# Design review: a minibinder for a YafQ family toxin

The target is a bacterial type II toxin-antitoxin system YafQ family toxin.

Target sequence: MLEARETTTLRRDLRRVIAQGKDFELFRAVLSCLVNEEPLDPKYRDHALSHNWKGYRELHIQPDWLLIYKITGNILILARTGSHSELFG

Starting binder sequence: QNKEEEEKFAELLYYLAETIVKSSKEKDVESKIKFAKEILKEWIDDGFITYENFIRLFKKAVRILKQ

Structure prediction before any mutation:
């Protein structure tokens, strides 16, 4: 089981996505998979990021609902969540 | 509605806190409860939860961790 960490920025992102009507159960399911190091469903299209996010990965909780995270050692860092435009625009 | 949003957000925060505490290296129940309190206090200090939500979430966390 990875040791989960979050940031102030992630909490602001979570407040925003909940206010948009996003289903927190979908976030819960992804977090469970990541923490327990379970295989991610191919639908999440998990992949590495580059440039400003070098060392981080991105997955799609839904087509336009992203989670940016990093695994370093035994630590899972939850960095950002939201739409592509919210995170990269 | 704002109330519905607040309840959903509080529920998400509860799950996030539970996950962080359960995945931590803290080994016994008392250490996990102390860690949960520290996390929730940080969230109050950062303005993400109210003191009322802190009390409710912390009581829930203690109950679950002592099962």
């Amino acid at each position: 089981m990875l040791e989960a960490r979050e940031t102030t920025t992630l909490r602001r992102d979570l407040r925003r996505v909940i206010a948009q009507g996003k289903d927190f159960e979908l976030f819960r399911a992804v977090l469970s998979c990541l923490v327990n190091e379970e295989p991610l469903d191919p639908k999440y299209r998990d992949h590495a990021l580059s440039h400003n996010w070098k060392g981080y990965r991105e997955l799609h909780i839904q087509p336009d609902w992203l989670l940016i995270y990093k695994i370093t050692g035994n630590i899972l860092i939850l960095a950002r969540t939201g739409s592509h435009s919210e995170l990269f625009g | 509605q704002n109330k519905e949003e607040e309840e959903k957000f509080a529920e998400l925060l509860y799950y996030l806190a539970e996950t962080i505490v359960k995945s931590s290296k803290e080994k016994d129940v008392e250490s996990k409860i102390k860690f949960a309190k520290e996390i929730l206090k940080e969230w109050i200090d950062d303005g993400f939860i109210t003191y009322e939500n802190f009390i409710r979430l912390f009581k829930k966390a203690v109950r679950i961790l002592k099962q």

Every structure and binding outcome here is a computed prediction, and none comes from an experiment.

## Step 1: F9D

F9D is predicted to be harmful, so the starting design remains the reference. Phe9, in the binder's first helix, lies against target Leu14, Arg15 and Ile18. With aspartate there, the binder cannot be placed reliably, probably because a short, charged side chain is a poor cover for this largely nonpolar patch.

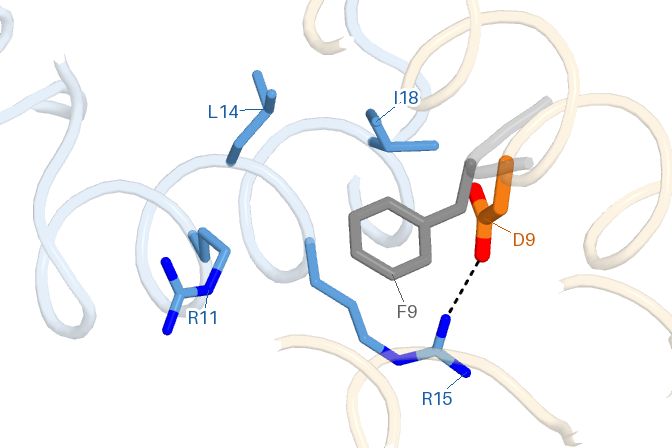
F9D, with the old side chain in gray, the new one in orange, and target Arg11, Leu14, Arg15 and Ile18 in blue. In every panel, a dashed line is a polar contact in that particular model; the text goes by what most predictions agree on, which may be fewer bonds.

## Step 2: E11A/D46S

E11A/D46S is predicted to diminish binding and is dropped. Binder Glu11, in helix 1, only grazes target Phe24, whereas Asp46, in helix 2, forms a salt bridge with target Arg11. The variant yields no dependable complex. Losing the charge pair is a plausible cause, though the two substitutions cannot be separated.

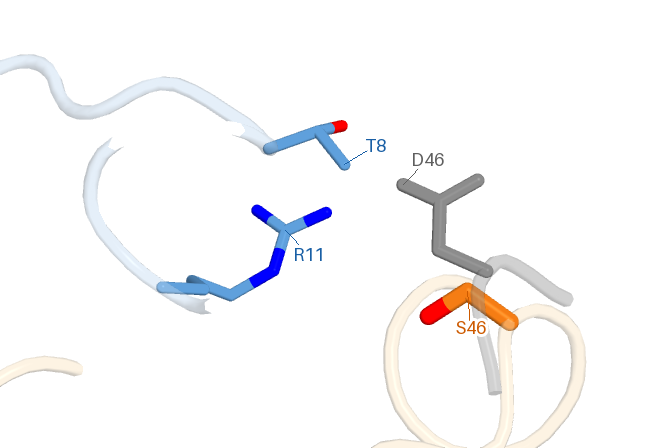
D46S beside target Thr8 and Arg11.

## Step 3: K22L

K22L is predicted to be harmless but brings no gain, and the reference stays. At this helix 1 position, lysine and leucine alike only brush target Met1, which may be why the charge matters little.

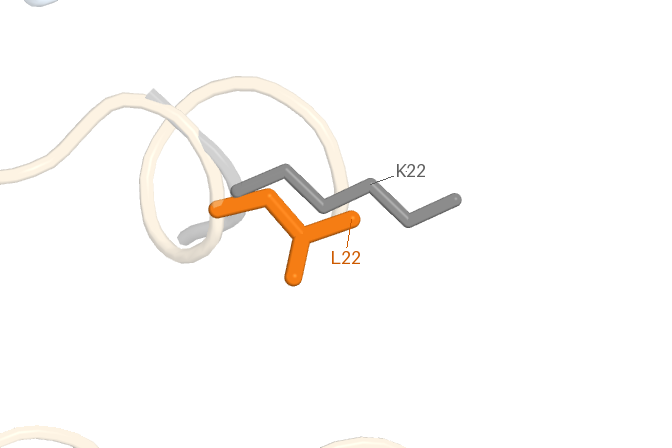
K22L, with no target residue near enough to show.

## Step 4: T19M/D46Y

Together, T19M/D46Y are predicted to be harmful, and neither is kept. Binder Thr19, in helix 1, rests on target Leu31, and Asp46 pairs with target Arg11. The variant's placement is uncertain. Methionine may crowd the contact and tyrosine lacks the negative charge, so either could be responsible.

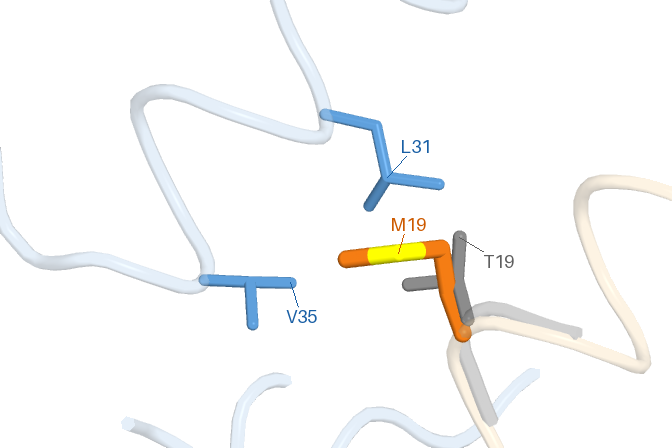
T19M near target Leu31 and Val35.

## Step 5: D46E

D46E is predicted to boost binding greatly, and this design becomes the reference. Binder Glu46 keeps the salt bridge to target Arg11 and adds a hydrogen bond to target Thr8. The charge is unchanged, so the benefit probably comes from reach: one more methylene lets the carboxylate serve both partners.

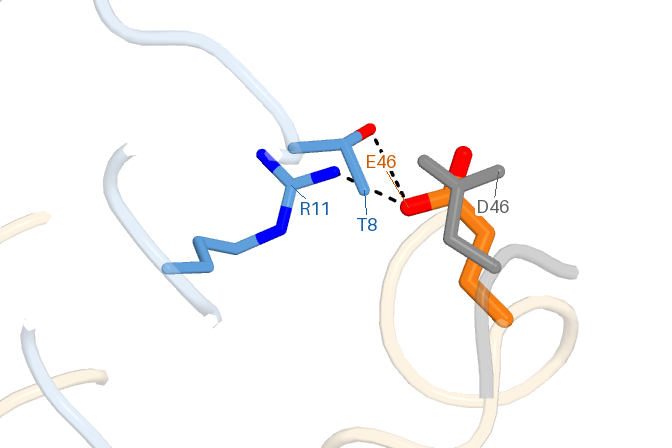
D46E with target Thr8 and Arg11.

## Step 6: Q1M/S23T

Q1M/S23T is predicted to be helpful, and both substitutions join Glu46 in the reference. At the binder's N-terminus, Gln1 has no lasting contact, while methionine lies against target Arg15 and Ala19. In helix 1, Thr23 preserves serine's contacts with target Met1 and Glu3 and its hydrogen bond to the Ala4 backbone. It also reaches target Val35, presumably through its extra methyl group.

Nearby, binder Lys22 settles against target Met1, while binder Thr19 and Lys25 lose target Val35 and Glu3, respectively. Both substitutions add nonpolar contact, and neither can be credited alone.

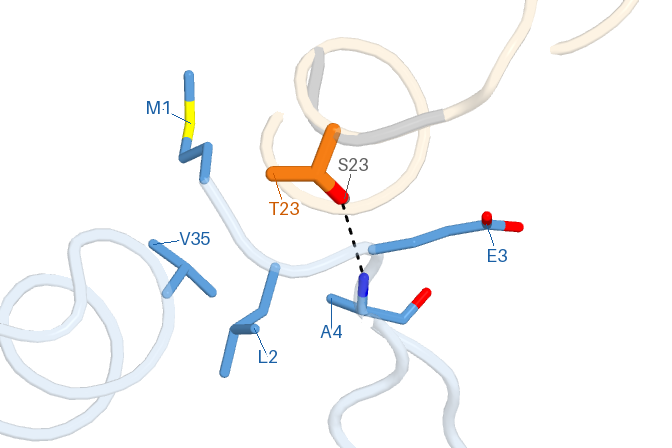
S23T among target Met1, Leu2, Glu3, Ala4 and Val35.

## Step 7: S24K

S24K is predicted to diminish binding sharply and is set aside. Binder Ser24, in a loop, hardly meets target Glu3, while lysine forms a salt bridge with it and a hydrogen bond to the target's Ala4 backbone. However, the whole binder shifts. Its Lys8, Leu12 and Tyr15 gain target Ile18, Arg15 and Phe24, respectively, but its Met1 leaves target Arg15 and Ala19, and its Phe9 leaves target Leu14. The attractive local bonds seem to come at the expense of the wider fit.

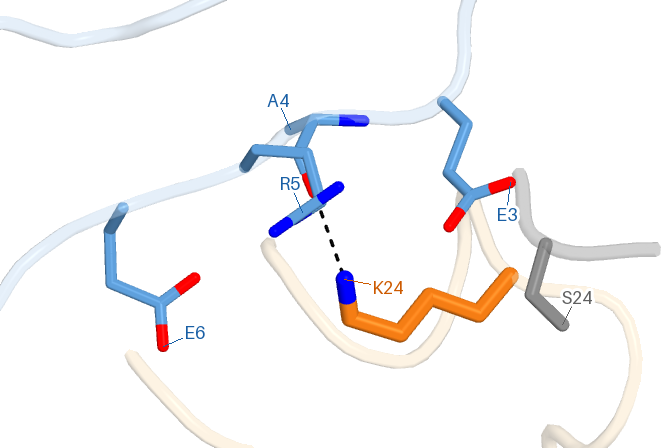
S24K alongside target Glu3, Ala4, Arg5 and Glu6.

## Step 8: Y15K/F48Y

The pair Y15K/F48Y is predicted to be very harmful, leaving the reference unchanged. Binder Tyr15, in helix 1, contacts target Arg28 and Leu31. Phe48, in the loop after helix 2, nestles among target Thr8, Arg11, Arg12 and Arg15. No reliable complex emerges for the variant. Lysine may be repelled by Arg28, and the added hydroxyl at position 48 may fit poorly.

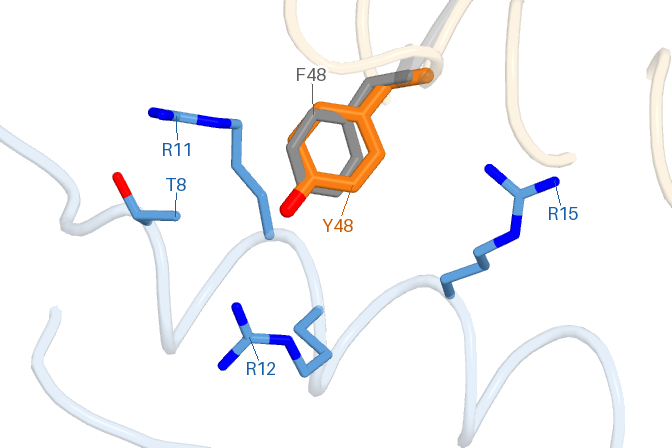
F48Y with target Thr8, Arg11, Arg12 and Arg15.

## Step 9: E11V/F48Y

E11V/F48Y is predicted to diminish binding greatly and is not kept. Binder Val11 makes fuller contact with target Phe24 than glutamate does. Tyr48 holds on to target Arg11 and Arg12 but loses Thr8 and Arg15, suggesting that the hydroxyl unseats the ring, although valine may share the blame.

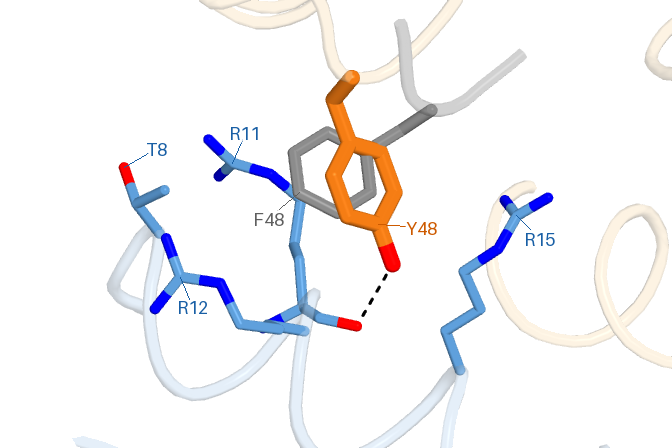
F48Y beside target Thr8, Arg11, Arg12 and Arg15.

## Step 10: Y15A/F48Y

Combining Y15A/F48Y is predicted to be strongly harmful, so the reference stands. Binder Ala15 loses target Leu31 and scarcely reaches Arg28, while Tyr48 retains only target Arg11. That arginine gains a salt bridge from binder Glu42 and loses contact with binder Leu13. Reduced packing at both aromatic positions likely outweighs the new charge pair.

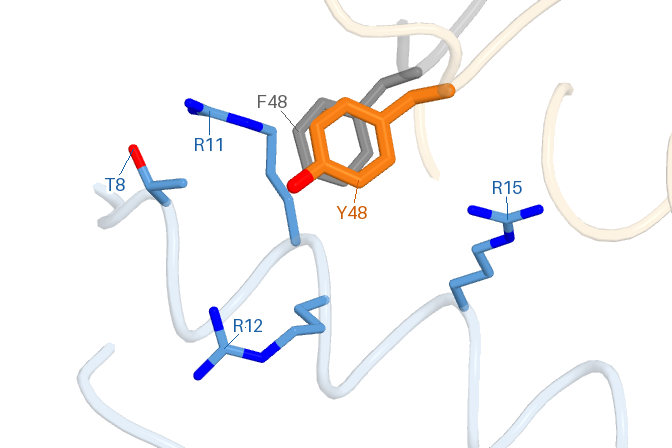
Target Thr8, Arg11, Arg12 and Arg15 around F48Y.

## Step 11: E11M/L12M

E11M/L12M is predicted to diminish binding and is discarded. In helix 1, binder Met12 meets the same target residues as leucine (Leu14, Ile18, Phe24 and Phe27), and position 11 still only skims Phe24. Binder Tyr15 gains target Phe24 as Lys22 loses target Met1. These contacts do not clearly explain the decline, though flexible methionine may fill the patch less snugly than leucine.

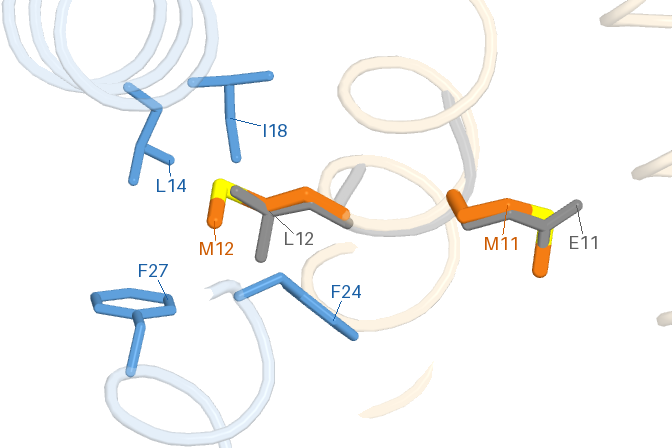
E11M/L12M facing target Leu14, Ile18, Phe24 and Phe27.

## Step 12: L16F/E46A

L16F/E46A is predicted to be very harmful and goes no further. In the reference, binder Leu16 in helix 1 lies against target Glu6, and Glu46 engages target Thr8 and Arg11. The variant has no trustworthy placement. Alanine cannot make either polar bond, and phenylalanine may be too bulky for its site.

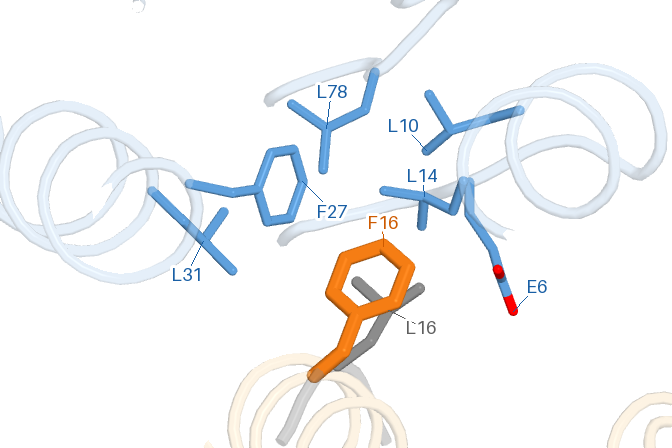
L16F near target Glu6, Leu10, Leu14, Phe27, Leu31 and Leu78.

## Step 13: K8V/W43N

The substitutions K8V/W43N are predicted to be harmful and are not adopted. In helix 1, binder Val8 firms up lysine's marginal contacts with target Ile18 and Phe24. In helix 2, Trp43's packing against target Arg11 gives way to a hydrogen bond from Asn43, and binder Glu42 gains a salt bridge to the same arginine. A broad ring may suit Arg11 better than these polar bonds, but that change is not isolated.

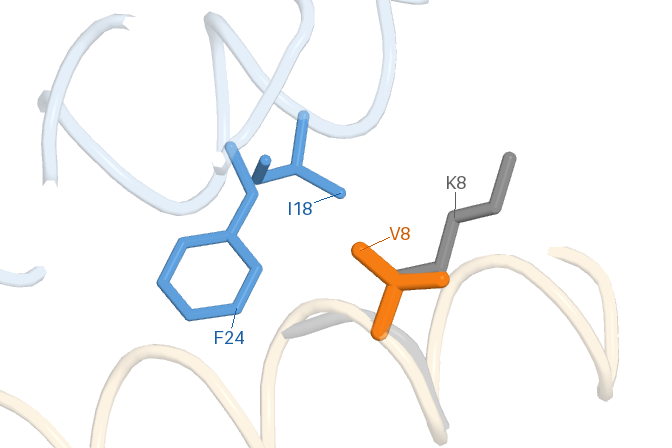
K8V next to target Ile18 and Phe24.

## Step 14: E46S/F48Y

E46S/F48Y is predicted to diminish binding severely, and the reference holds. Binder Ser46 has no stable partner, and Tyr48 loses target Thr8 and Arg15. Binder Lys25 and Glu42 pick up target Glu3 and Arg11, while binder Leu13 and Lys22 release target Arg11 and Met1. Both substitutions loosen the hold around Thr8, which plausibly contributes to the loss.

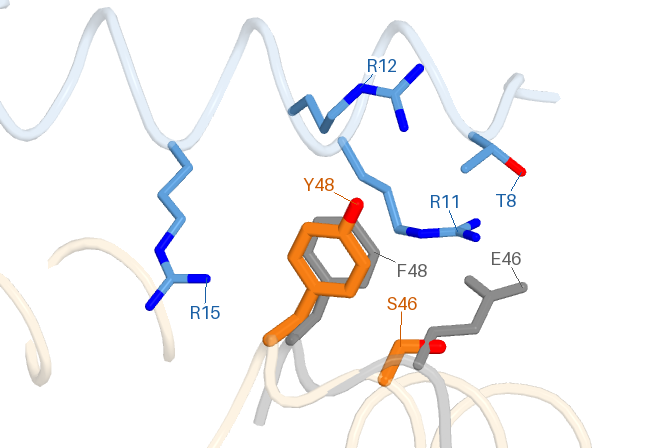
E46S/F48Y with target Thr8, Arg11, Arg12 and Arg15.

## Step 15: E11N/L13I

E11N/L13I is predicted to be highly harmful and is dropped. Binder Asn11 sits more firmly on target Phe24, but Ile13 loses leucine's contact with target Arg11. Along helix 1, Phe9, Leu16 and Lys22 also lose target Leu14, Glu6 and Met1, respectively. Binder Glu42 gains a salt bridge to target Arg11, and Phe48 a backbone hydrogen bond to target Arg15. Both new residues favor helices less than those they replace, which might disturb how helix 1 sits.

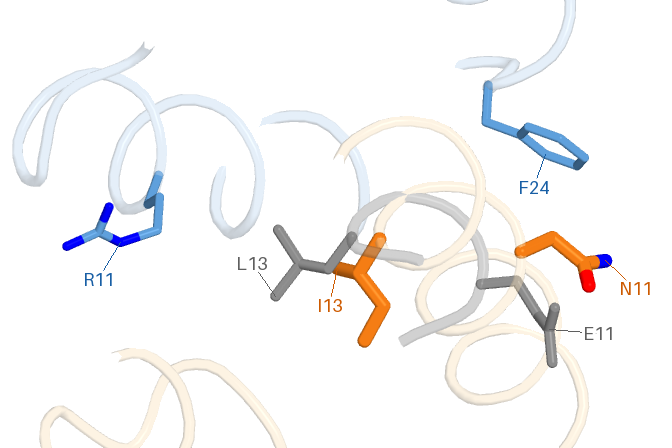
E11N/L13I near target Arg11 and Phe24.

## Step 16: E18M/I20L

E18M/I20L is predicted to boost binding, and both helix 1 substitutions enter the reference. Binder Leu20 keeps isoleucine's contacts with target Ala4 and Glu6 and adds Arg5, while binder Lys25 regains target Glu3. Position 18 has no consistent contact before or after. Leucine's shape may suit the target strand better, though an indirect contribution from Met18 cannot be excluded.

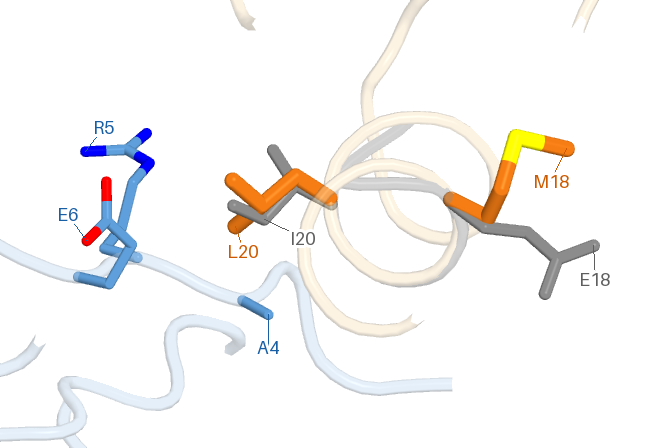
E18M/I20L with target Ala4, Arg5 and Glu6.

## Step 17: E46R/F48L

E46R/F48L is predicted to be very harmful, so neither is carried forward. Binder Arg46 touches target Thr8 but loses both the hydrogen bond to it and the salt bridge to Arg11. Leu48 rests only against target Arg11, with a backbone hydrogen bond to Arg15. Binder Glu42 pairs with Arg11, while Leu13 and Thr23 lose target Arg11 and Met1. Both a positive charge beside the target's arginines and the missing ring are likely liabilities.

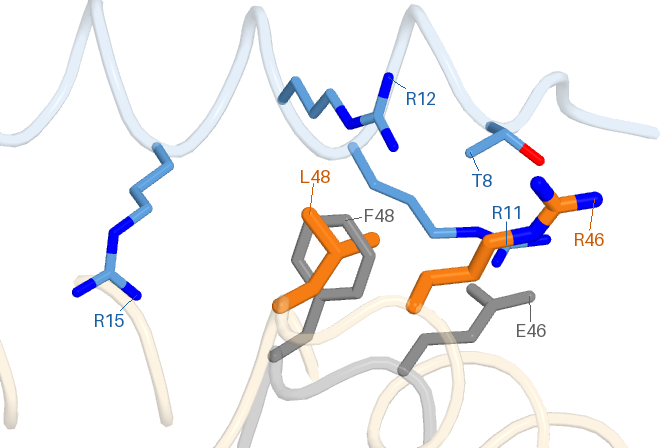
E46R/F48L among target Thr8, Arg11, Arg12 and Arg15.

## Step 18: K22L

On the current reference, K22L is again predicted to be harmless, with no benefit, and lysine stays. Either side chain makes only glancing contact with target Met1. Binder Gly47 gains a backbone hydrogen bond to target Arg15 and Lys25 loses target Glu3, with no evident net effect.

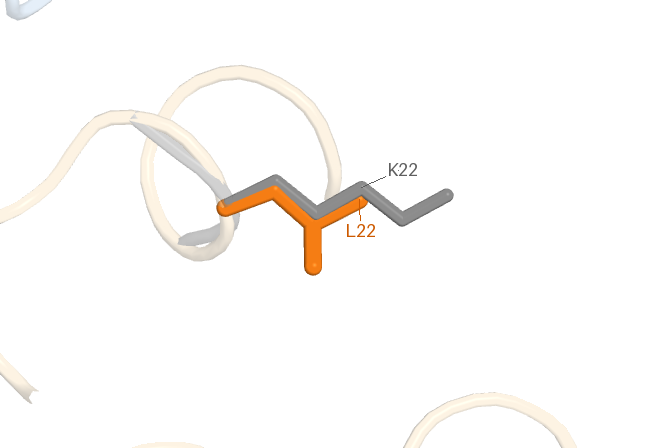
K22L, with no target residue within drawing range.

## Step 19: E11D/F48V

E11D/F48V is predicted to diminish binding greatly and is rejected. Binder Asp11 leans on target Phe24, but Val48 gives up all of the ring's packing and offers only a backbone hydrogen bond to target Arg15. Binder Glu6 gains a salt bridge to that arginine, while binder Glu5 loses target Ala19. Valine is probably too small for the site, and aspartate may also weaken helix 1.

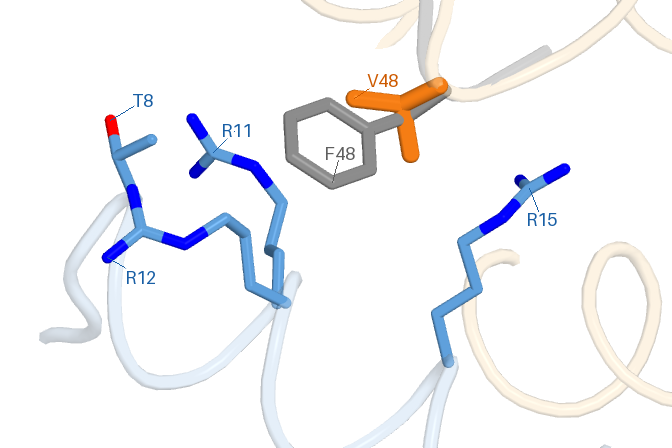
F48V beside target Thr8, Arg11, Arg12 and Arg15.

## The final design

The best design comes from step 16 and carries Q1M/E18M/I20L/S23T/D46E. It is predicted to bind far better than the starting design, and its interface is modelled with confidence.

Final binder sequence: MNKEEEEKFAELLYYLAMTLVKTSKEKDVESKIKFAKEILKEWIDEGFITYENFIRLFKKAVRILKQ

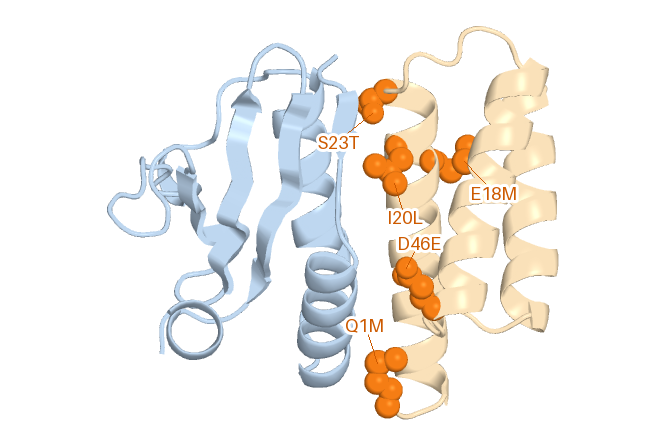
The final complex, with the target in pale blue, the binder in pale orange and the side chains that differ from the start as orange spheres.

## What this target wants from a binder

Around target Thr8, Arg11, Arg12 and Arg15, the predictions favor a long acidic side chain flanked by aromatic rings. Binder Glu46 is the clearest preference, since its large gain is isolated. Phe48 spans this patch, while Trp43 and Leu13 support target Arg11.

Along binder helix 1, they favor largely nonpolar side chains: Phe9 and Leu12 over target Leu14, Ile18, Phe24 and Phe27, and Tyr15 against target Arg28 and Leu31. Binder Leu20 and Thr23 suit the target's N-terminal strand, and binder Met1 covers target Arg15 and Ala19, although these gains all come from paired substitutions. Binder position 22 accepts lysine or leucine.

The predictions argue against aspartate at binder position 9 and lysine at 24. Every variant that removes the acid at 46 or replaces Phe48, even with tyrosine, also fares worse, as does every replacement of Glu11 or Tyr15, though each is tested only alongside another change. A new salt bridge is best treated with caution when it comes with a loss of existing packing.